Target, a RelE/ParE family toxin of a type II toxin-antitoxin system from Rhodobacterales: MAEWRLTAGSRADLRDIWAYSYDQWGEARASSYLSELEERFERLARLPFRDWGDIRPGLRSSRAERHVVFWQFDAEGVPAIAAILHERMNFLDHLKQRMGPTPE

Starting nanobody (VHH): QVQLQESGGGLVQPGGSLRLSCAASGSVRSISSTGWYRQAPGKQRELVAAIILPFLIIYADSVKGRFTISRDNAKNTVYLQMNSLKPEDTAVYYCTAILRGKTPTYWGQGTQVTVSS

Predicted starting complex, target first:
């Protein structure tokens, strides 16, 4: 059994990814790509990761196809996906915009 | 391989409701997305609603707030609840499915929905 969850932000990211892919390549390829992303979500706890603790304690990233998944364990130990950004994006700018400054 | 069988189409007055059903058989555990397309005479086929992964639901702007897509996993059936129907909704409605790891979209044979006074 694999568990993971989306946040409102990462759900919006997936919707944007699907819409872009749909416009470019049609439903079959867009859905296939999202299925590949979902398979990576199921394995986040076992995938190699990069530490982003300076942005938010516990924040990690893992590559998934042409995107990078930003995630952390929630209070129940479940991977919570905070953002899904295209590999060519400026991650620091986007993460700061979404996550805000760390309090104290 | 999957087979898709639509039902529930028909003739209805404006403002009325219909519920379309799409029963899936075959390799149903491999389905990664399902949905509904429609095609009116002289128009291009258009996406109406889709469930992509169990949690992502997409609707065409023209049907938002009036149509609801849902899935019953125990019956391998996808539903399209269509409320507040308008003459513009008249079309052949097609159920679709995409399997995990597969490229082609599987299509049902279609069911006619006619909204007329």
């Amino acid at each position: 059994m694999a568990e993971w969850r989306l946040t409102a932000g990462s759900r919006a990211d997936l919707r944007d990814i699907w819409a872009y892919s749909y416009d470019q390549w049609g439903e079959a390829r867009a859905s296939s790509y999202l299925s590949e992303l979902e398979e990576r979500f199921e394995r986040l706890a076992r995938l190699p990761f990069r530490d982003w603790g300076d942005i938010r304690p516990g924040l990690r990233s893992s590559r998934a196809e042409r995107h990078v998944v930003f995630w952390q364990f929630d209070a129940e130990g479940v991977p919570a996906i905070a953002a899904i950004l295209h590999e060519r994006m400026n991650f620091l700018d986007h993460l700061k915009q979404r996550m805000g400054p760390t309090p104290e | 391989q999957v087979q898709l069988q639509e039902s529930g189409g028909g003739l209805v007055q404006p403002g009325g409701s219909l519920r379309l059903s799409c029963a899936a058989s075959g390799s149903v555990r491999s389905i990664s997305s399902t949905g509904w397309y429609r095609q009116a005479p002289g128009k291009q086929r258009e996406l109406v609603a889709a469930i992509i992964l169990p949690f992502l639901i997409i609707y065409a702007d023209s049907v938002k707030g009036r149509f609801t897509i849902s899935r019953d996993n125990a019956k391998n059936t996808v539903y399209l609840q269509m409320n507040s129907l308008k003459p513009e909704d008249t079309a052949v409605y097609y159920c679709t499915a995409i399997l995990r790891g597969k490229t082609p979209t599987y299509w049902g044979q279609g069911t006619q929905v006619t909204v007329s006074s």

The site lay mainly on the target's helices. The binder's CDR2 and framework Leu47 covered a patch formed by target Arg11, Arg15, Trp18, Leu34 and Glu38, while CDR1, CDR3 and framework Tyr37 met target Glu27, Ser35, Glu38 and Glu39. Numbering is sequential along each chain. All structures, and all judgments of whether binding rose, fell or held, came from computation rather than measurement. Each mutant was compared with the template, the best design up to that point.

I98A was predicted to impair binding. In CDR3, Ile98 had rested against target Glu27, and the mutant could not be placed reliably. Alanine may have been too short to fill this space.

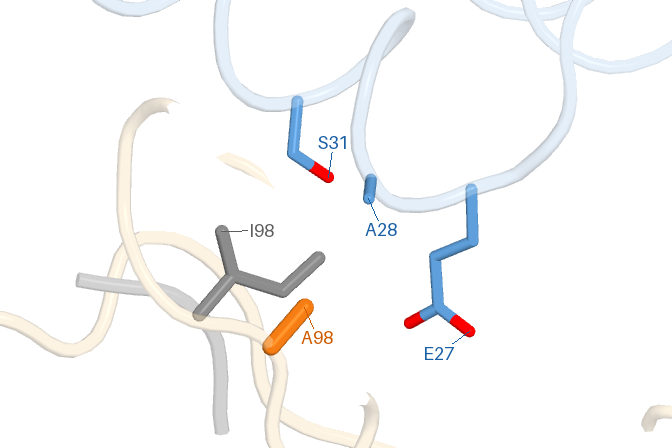
I98A near target Glu27, Ala28 and Ser31, with the old side chain gray, the new one orange and target residues blue. In every panel, a dashed line is a polar contact in that particular model; some don't hold up in repeat predictions, and the text doesn't count them.

S32I made predicted binding much stronger and became the template. In CDR1, a hydrogen bond to target Ser35 gave way to packing against target Ser31, Ser32 and Ser35, suggesting that these small residues left room for a branched, nonpolar side chain. Binder Arg100 also exchanged its salt bridge to target Glu38 for a hydrogen bond to Ser35, and binder Pro54 settled against Glu38.

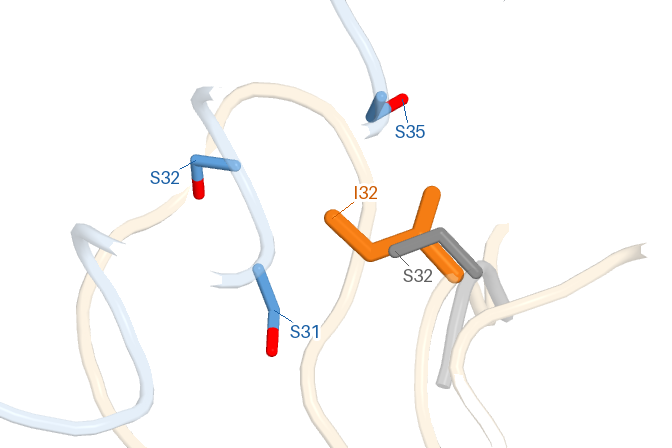
S32I beside target Ser31, Ser32 and Ser35.

I32R+I58L was a far poorer predicted binder. Ile32 had covered the target's serines, and Ile58 in CDR2 had lain against target Arg15 and Trp18. No dependable model of the complex emerged, and the two mutations could not be judged separately.

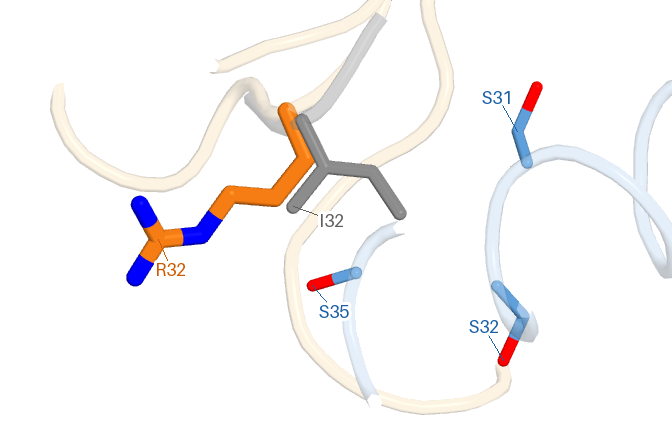
I32R beside target Ser31, Ser32 and Ser35.

With R100Y, computed binding went down sharply. Arg100 in CDR3 had formed a hydrogen bond with target Ser35 and a salt bridge with Glu39. The mutant's position on the target was uncertain, but a rigid aromatic ring may have fitted poorly at this polar spot.

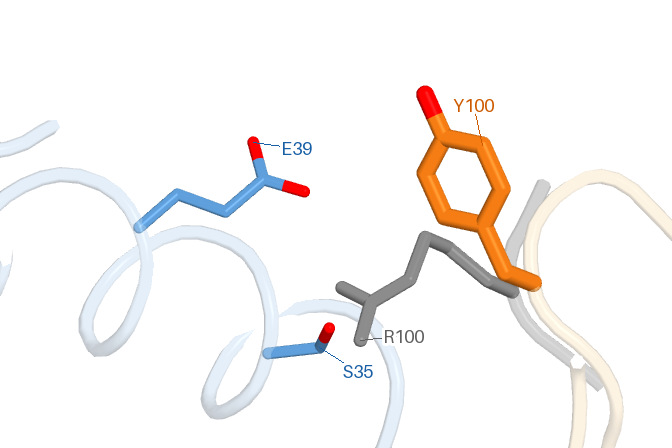
R100Y laid onto the earlier design's pose, near target Ser35 and Glu39.

F55L was predicted to be beneficial and was carried forward. Like phenylalanine, this CDR2 leucine contacted target Trp4, Leu14 and Glu38 and made a backbone hydrogen bond to Arg11, but it traded target Leu6 for Leu34 and Phe41. The smaller, more flexible side chain probably sat more easily in this largely hydrophobic pocket.

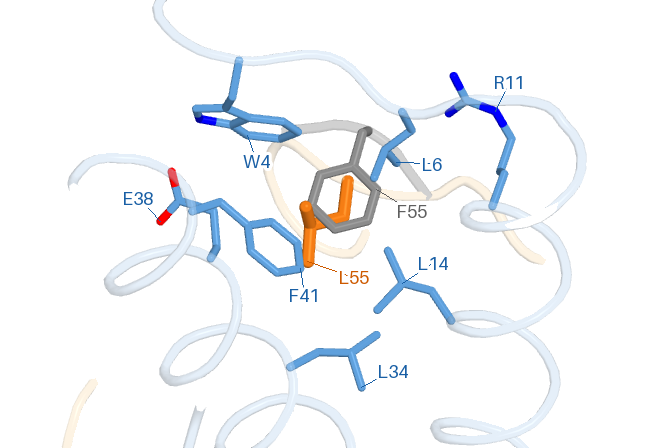
F55L among target Trp4, Leu6, Leu14, Leu34, Glu38 and Phe41.

I58V+I98V was predicted to be neutral, so the template stayed. Val58 still met target Trp18, and Val98 added target Ser31 to the contacts Ile98 had made with Glu27 and Ala28. Binder Ile32 and Ser33 also gained contact with Ser31, while binder Leu55 lost its backbone bond to target Arg11, changes that may have offset each other.

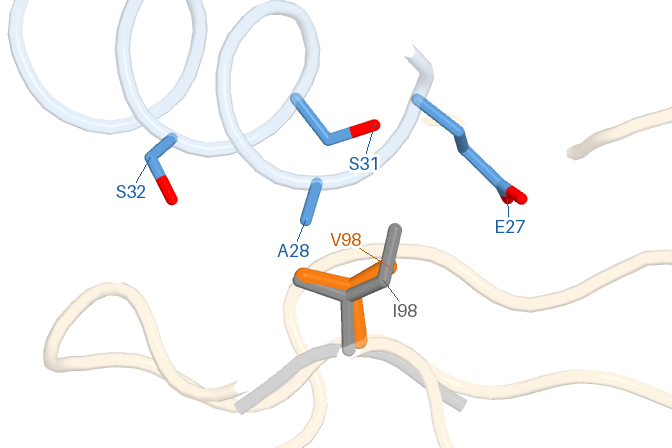
I98V beside target Glu27, Ala28, Ser31 and Ser32.

L55Q left computed binding about the same and was not kept. Glutamine retained the Trp4 contact and Arg11 bond but gave up the rest of leucine's packing, instead hydrogen bonding to the backbone of target Trp4 and Leu6. Binder Leu53 gained packing as Pro54 lost it. Satisfying exposed backbone groups apparently compensated for the lost hydrophobic contact.

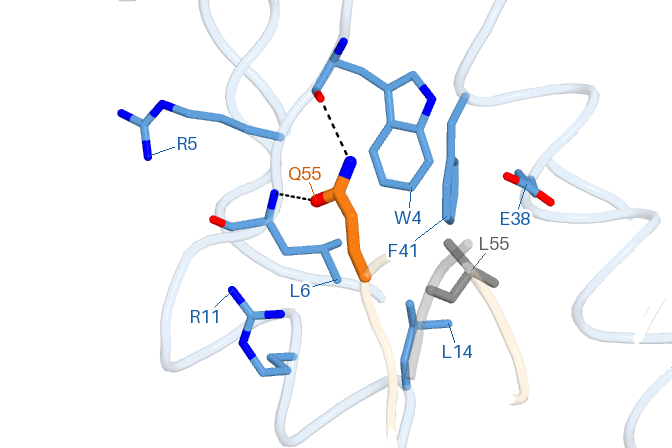
L55Q among target Trp4, Leu6, Arg11, Leu14, Glu38 and Phe41.

I98W was predicted to impair binding severely. Isoleucine had fitted against target Glu27 and Ala28, whereas tryptophan yielded no trustworthy arrangement of the complex. The indole was probably too bulky so close to the helix.

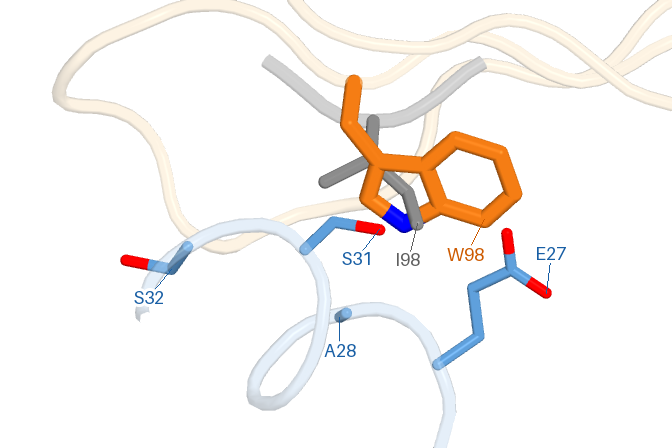
I98W beside target Glu27, Ala28, Ser31 and Ser32.

Computed binding went up with I98V+P104R, which became the template. Val98 again reached target Ser31, binder Ile32 and Ser33 again engaged that serine, and the bond from binder Leu55 to target Arg11 was lost. Arg104 in CDR3 only grazed target Ala28, where proline had made no lasting contact. These changes closely resembled those of the neutral I58V+I98V, so the contacts did not explain the gain.

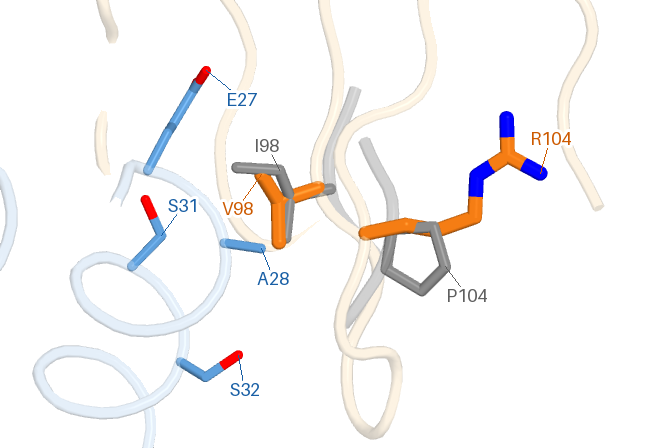
I98V+P104R near target Glu27, Ala28, Ser31 and Ser32.

L53G+P54N+T103N was a better predicted binder and was adopted. In CDR2, Pro54 had leaned on target Trp4 and Glu38, whereas Asn54 hydrogen bonded to Glu38 through both backbone and side chain. Gly53 brushed Glu38, replacing a leucine with no stable partner. In CDR3, Asn103 lay against target Arg29, where threonine had only skimmed Ala28, and binder Leu47 gained target Tyr22. Hydrogen bond donors plausibly suited the glutamate, but no mutation was tested alone.

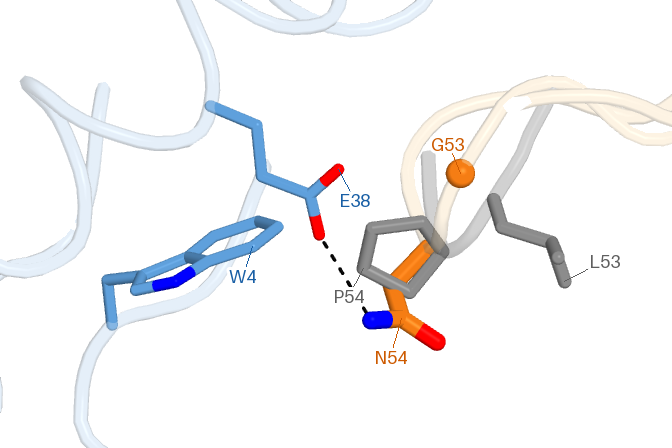
P54N and L53G near target Trp4 and Glu38.

Predicted binding was much weaker for I52V+L55R+V98W. Val52 and Trp98 kept their predecessors' partners. Arg55 hydrogen bonded with target Trp4, Arg11 and Glu38 but no longer packed against Leu14, Leu34 or Phe41, and binder Leu47 lost target Tyr22. A charge at the hydrophobic pocket may have been costly, although tryptophan at 98 had already been very unfavorable by itself.

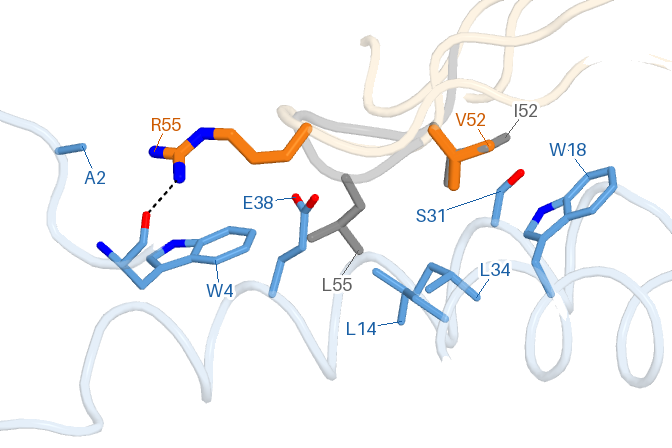
L55R and I52V near target Trp4, Leu14, Trp18, Leu34 and Glu38.

R100S made little difference to computed binding, and arginine was retained. The salt bridge to target Glu39 disappeared, and serine found no regular partner. That bridge evidently contributed little in this template, suggesting that R100Y had suffered more from the added ring than from the lost charge.

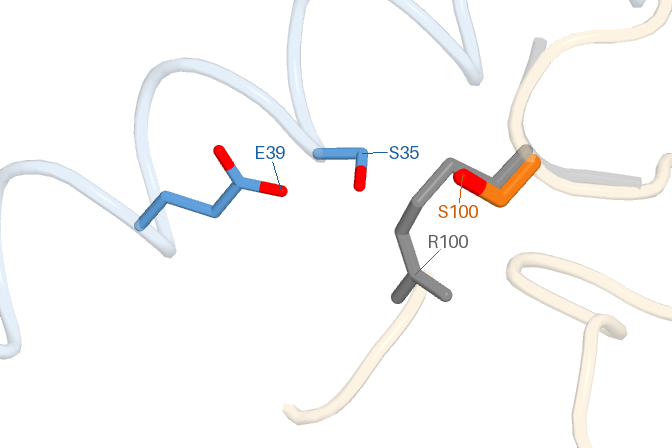
R100S near target Ser35 and Glu39.

S33D+L56Q+I57L was predicted to be strongly deleterious. Binder Ser33 had hydrogen bonded to target Ser31, Leu56 had packed against target Leu14, Arg15 and Leu34, and Ile57 had only just reached Arg15. The mutant had no reliable docked position. A polar residue on the target's leucines or a new charge beside Ser31 could each have been responsible.

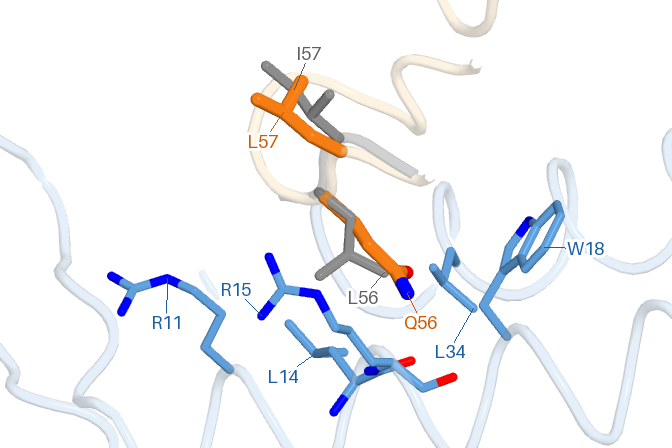
L56Q and I57L laid onto the earlier design's pose, near target Leu14, Arg15, Trp18 and Leu34.

With L55P, computed binding went down. Proline restored the backbone bond to target Arg11 but lost all of leucine's pocket contacts, and binder Asn54 lost its side-chain bond to target Glu38. New packing by binder Ile52, Asn54 and Ile58 did not compensate. Unlike glutamine, proline had no side-chain hydrogen bonds to offer for the vacated pocket.

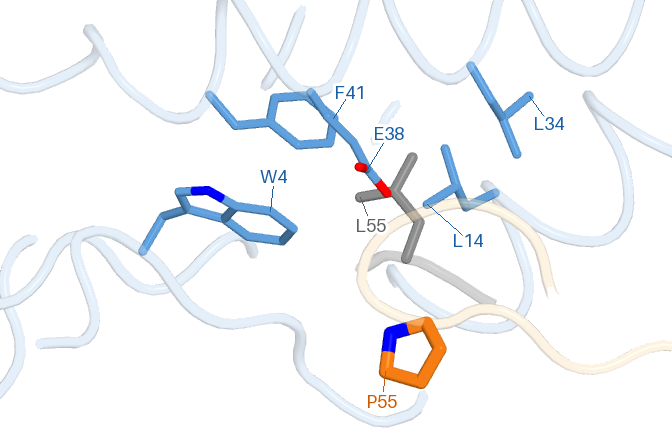
L55P among target Trp4, Leu14, Leu34, Glu38 and Phe41.

I58V+N103D+T105V was predicted to preserve binding and was not adopted. Val58 stayed on target Trp18, and Asp103 lay against target Arg29 without forming a salt bridge. In CDR3, Val105 replaced threonine's hydrogen bond to target Glu27 with packing. Each side chain kept roughly its shape and its partner, which may explain the tolerance.

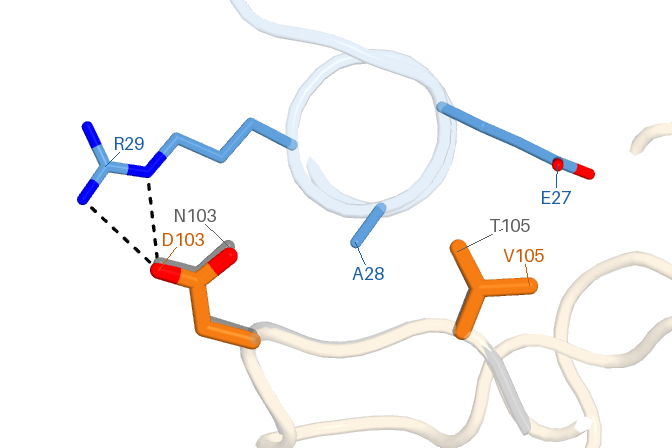
N103D and T105V near target Glu27, Ala28 and Arg29.

V98K made predicted binding far weaker. Lysine still touched target Ala28 and Ser31 but lost Glu27, forming no salt bridge despite the opposite charge, and binder Leu47 parted from target Tyr22. The position appeared to need a compact, nonpolar side chain.

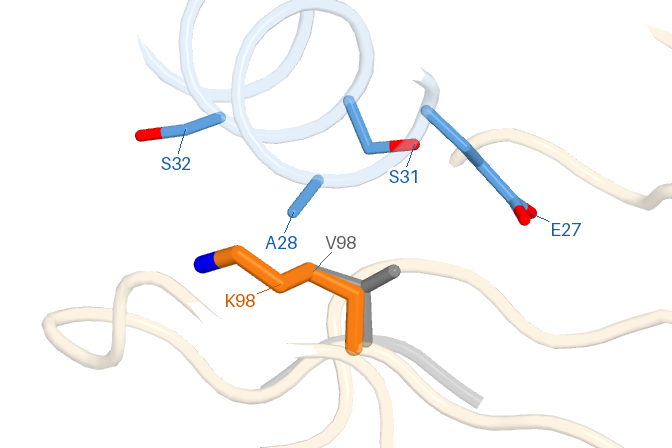
V98K beside target Glu27, Ala28, Ser31 and Ser32.

Computed binding fell steeply with I32R+S33N+I52V. Arg32 hydrogen bonded to and packed against target Ser35 but left Ser31 and Ser32, and binder Arg100 lost its bridge to target Glu39. Asn33 kept the bond to Ser31, and Val52 remained on target Trp18 and Leu34. Losing isoleucine's coverage of the serines was a likely cause, though not an isolated one.

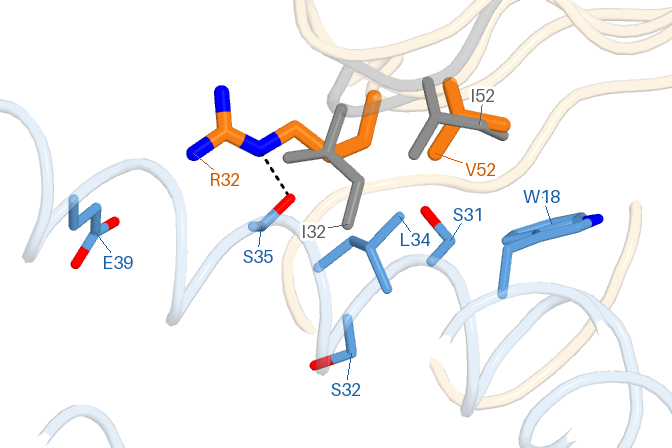
I32R and I52V near target Trp18, Ser31, Ser32, Leu34 and Ser35.

I32G+I58Q was a much poorer predicted binder. Gly32 kept only marginal contact with target Ser35, and the bridge from binder Arg100 to target Glu39 was again absent. Gln58 still lay on target Trp18, but presented a polar amide to the ring. Either loss of nonpolar surface could have contributed.

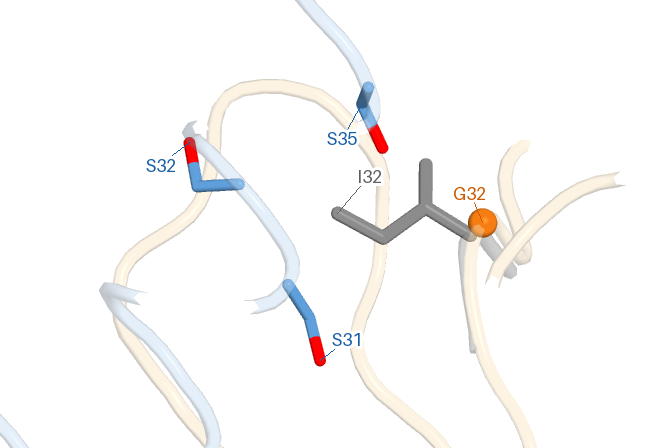
I32G beside target Ser31, Ser32 and Ser35.

The best design overall was S32I+L53G+P54N+F55L+I98V+T103N+P104R, a far better predicted binder than the start, with a confidently modelled interface.

Final sequence: QVQLQESGGGLVQPGGSLRLSCAASGSVRSIISTGWYRQAPGKQRELVAAIIGNLLIIYADSVKGRFTISRDNAKNTVYLQMNSLKPEDTAVYYCTAVLRGKNRTYWGQGTQVTVSS

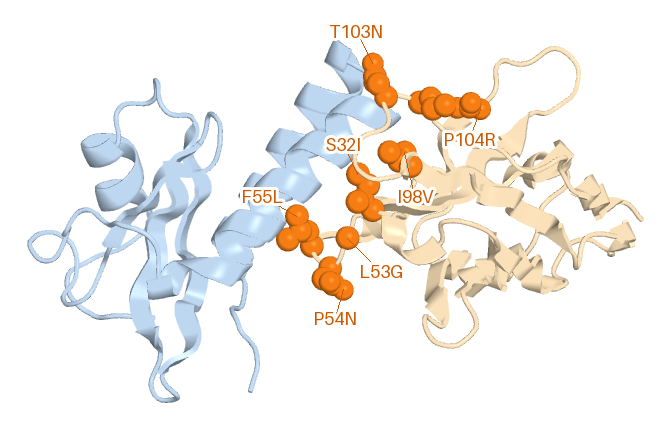
The final complex, with the target pale blue, the binder pale orange and side chains that differ from the start as orange spheres.

The predictions favored compact, nonpolar side chains against the target's helices. The clearest cases were isoleucine at binder position 32, over target Ser31, Ser32 and Ser35, and valine or isoleucine at 98, against target Glu27 and Ala28. At 55 they favored leucine in the pocket of target Trp4, Leu14, Leu34 and Phe41, with backbone-bonding glutamine a comparable alternative. Binder Ile52, Leu56 and Ile58 covered the surface around target Trp18 and Leu34, and Ser33 and Asn54 supplied hydrogen bonds to target Ser31 and Glu38, although these positions were only tested in combinations. The salt bridge from binder Arg100 to target Glu39 appeared dispensable. The predictions argued against alanine, tryptophan or lysine at 98, proline at 55 and tyrosine at 100, and, less directly, against arginine or glycine at 32, arginine at 55 and glutamine at 56 or 58.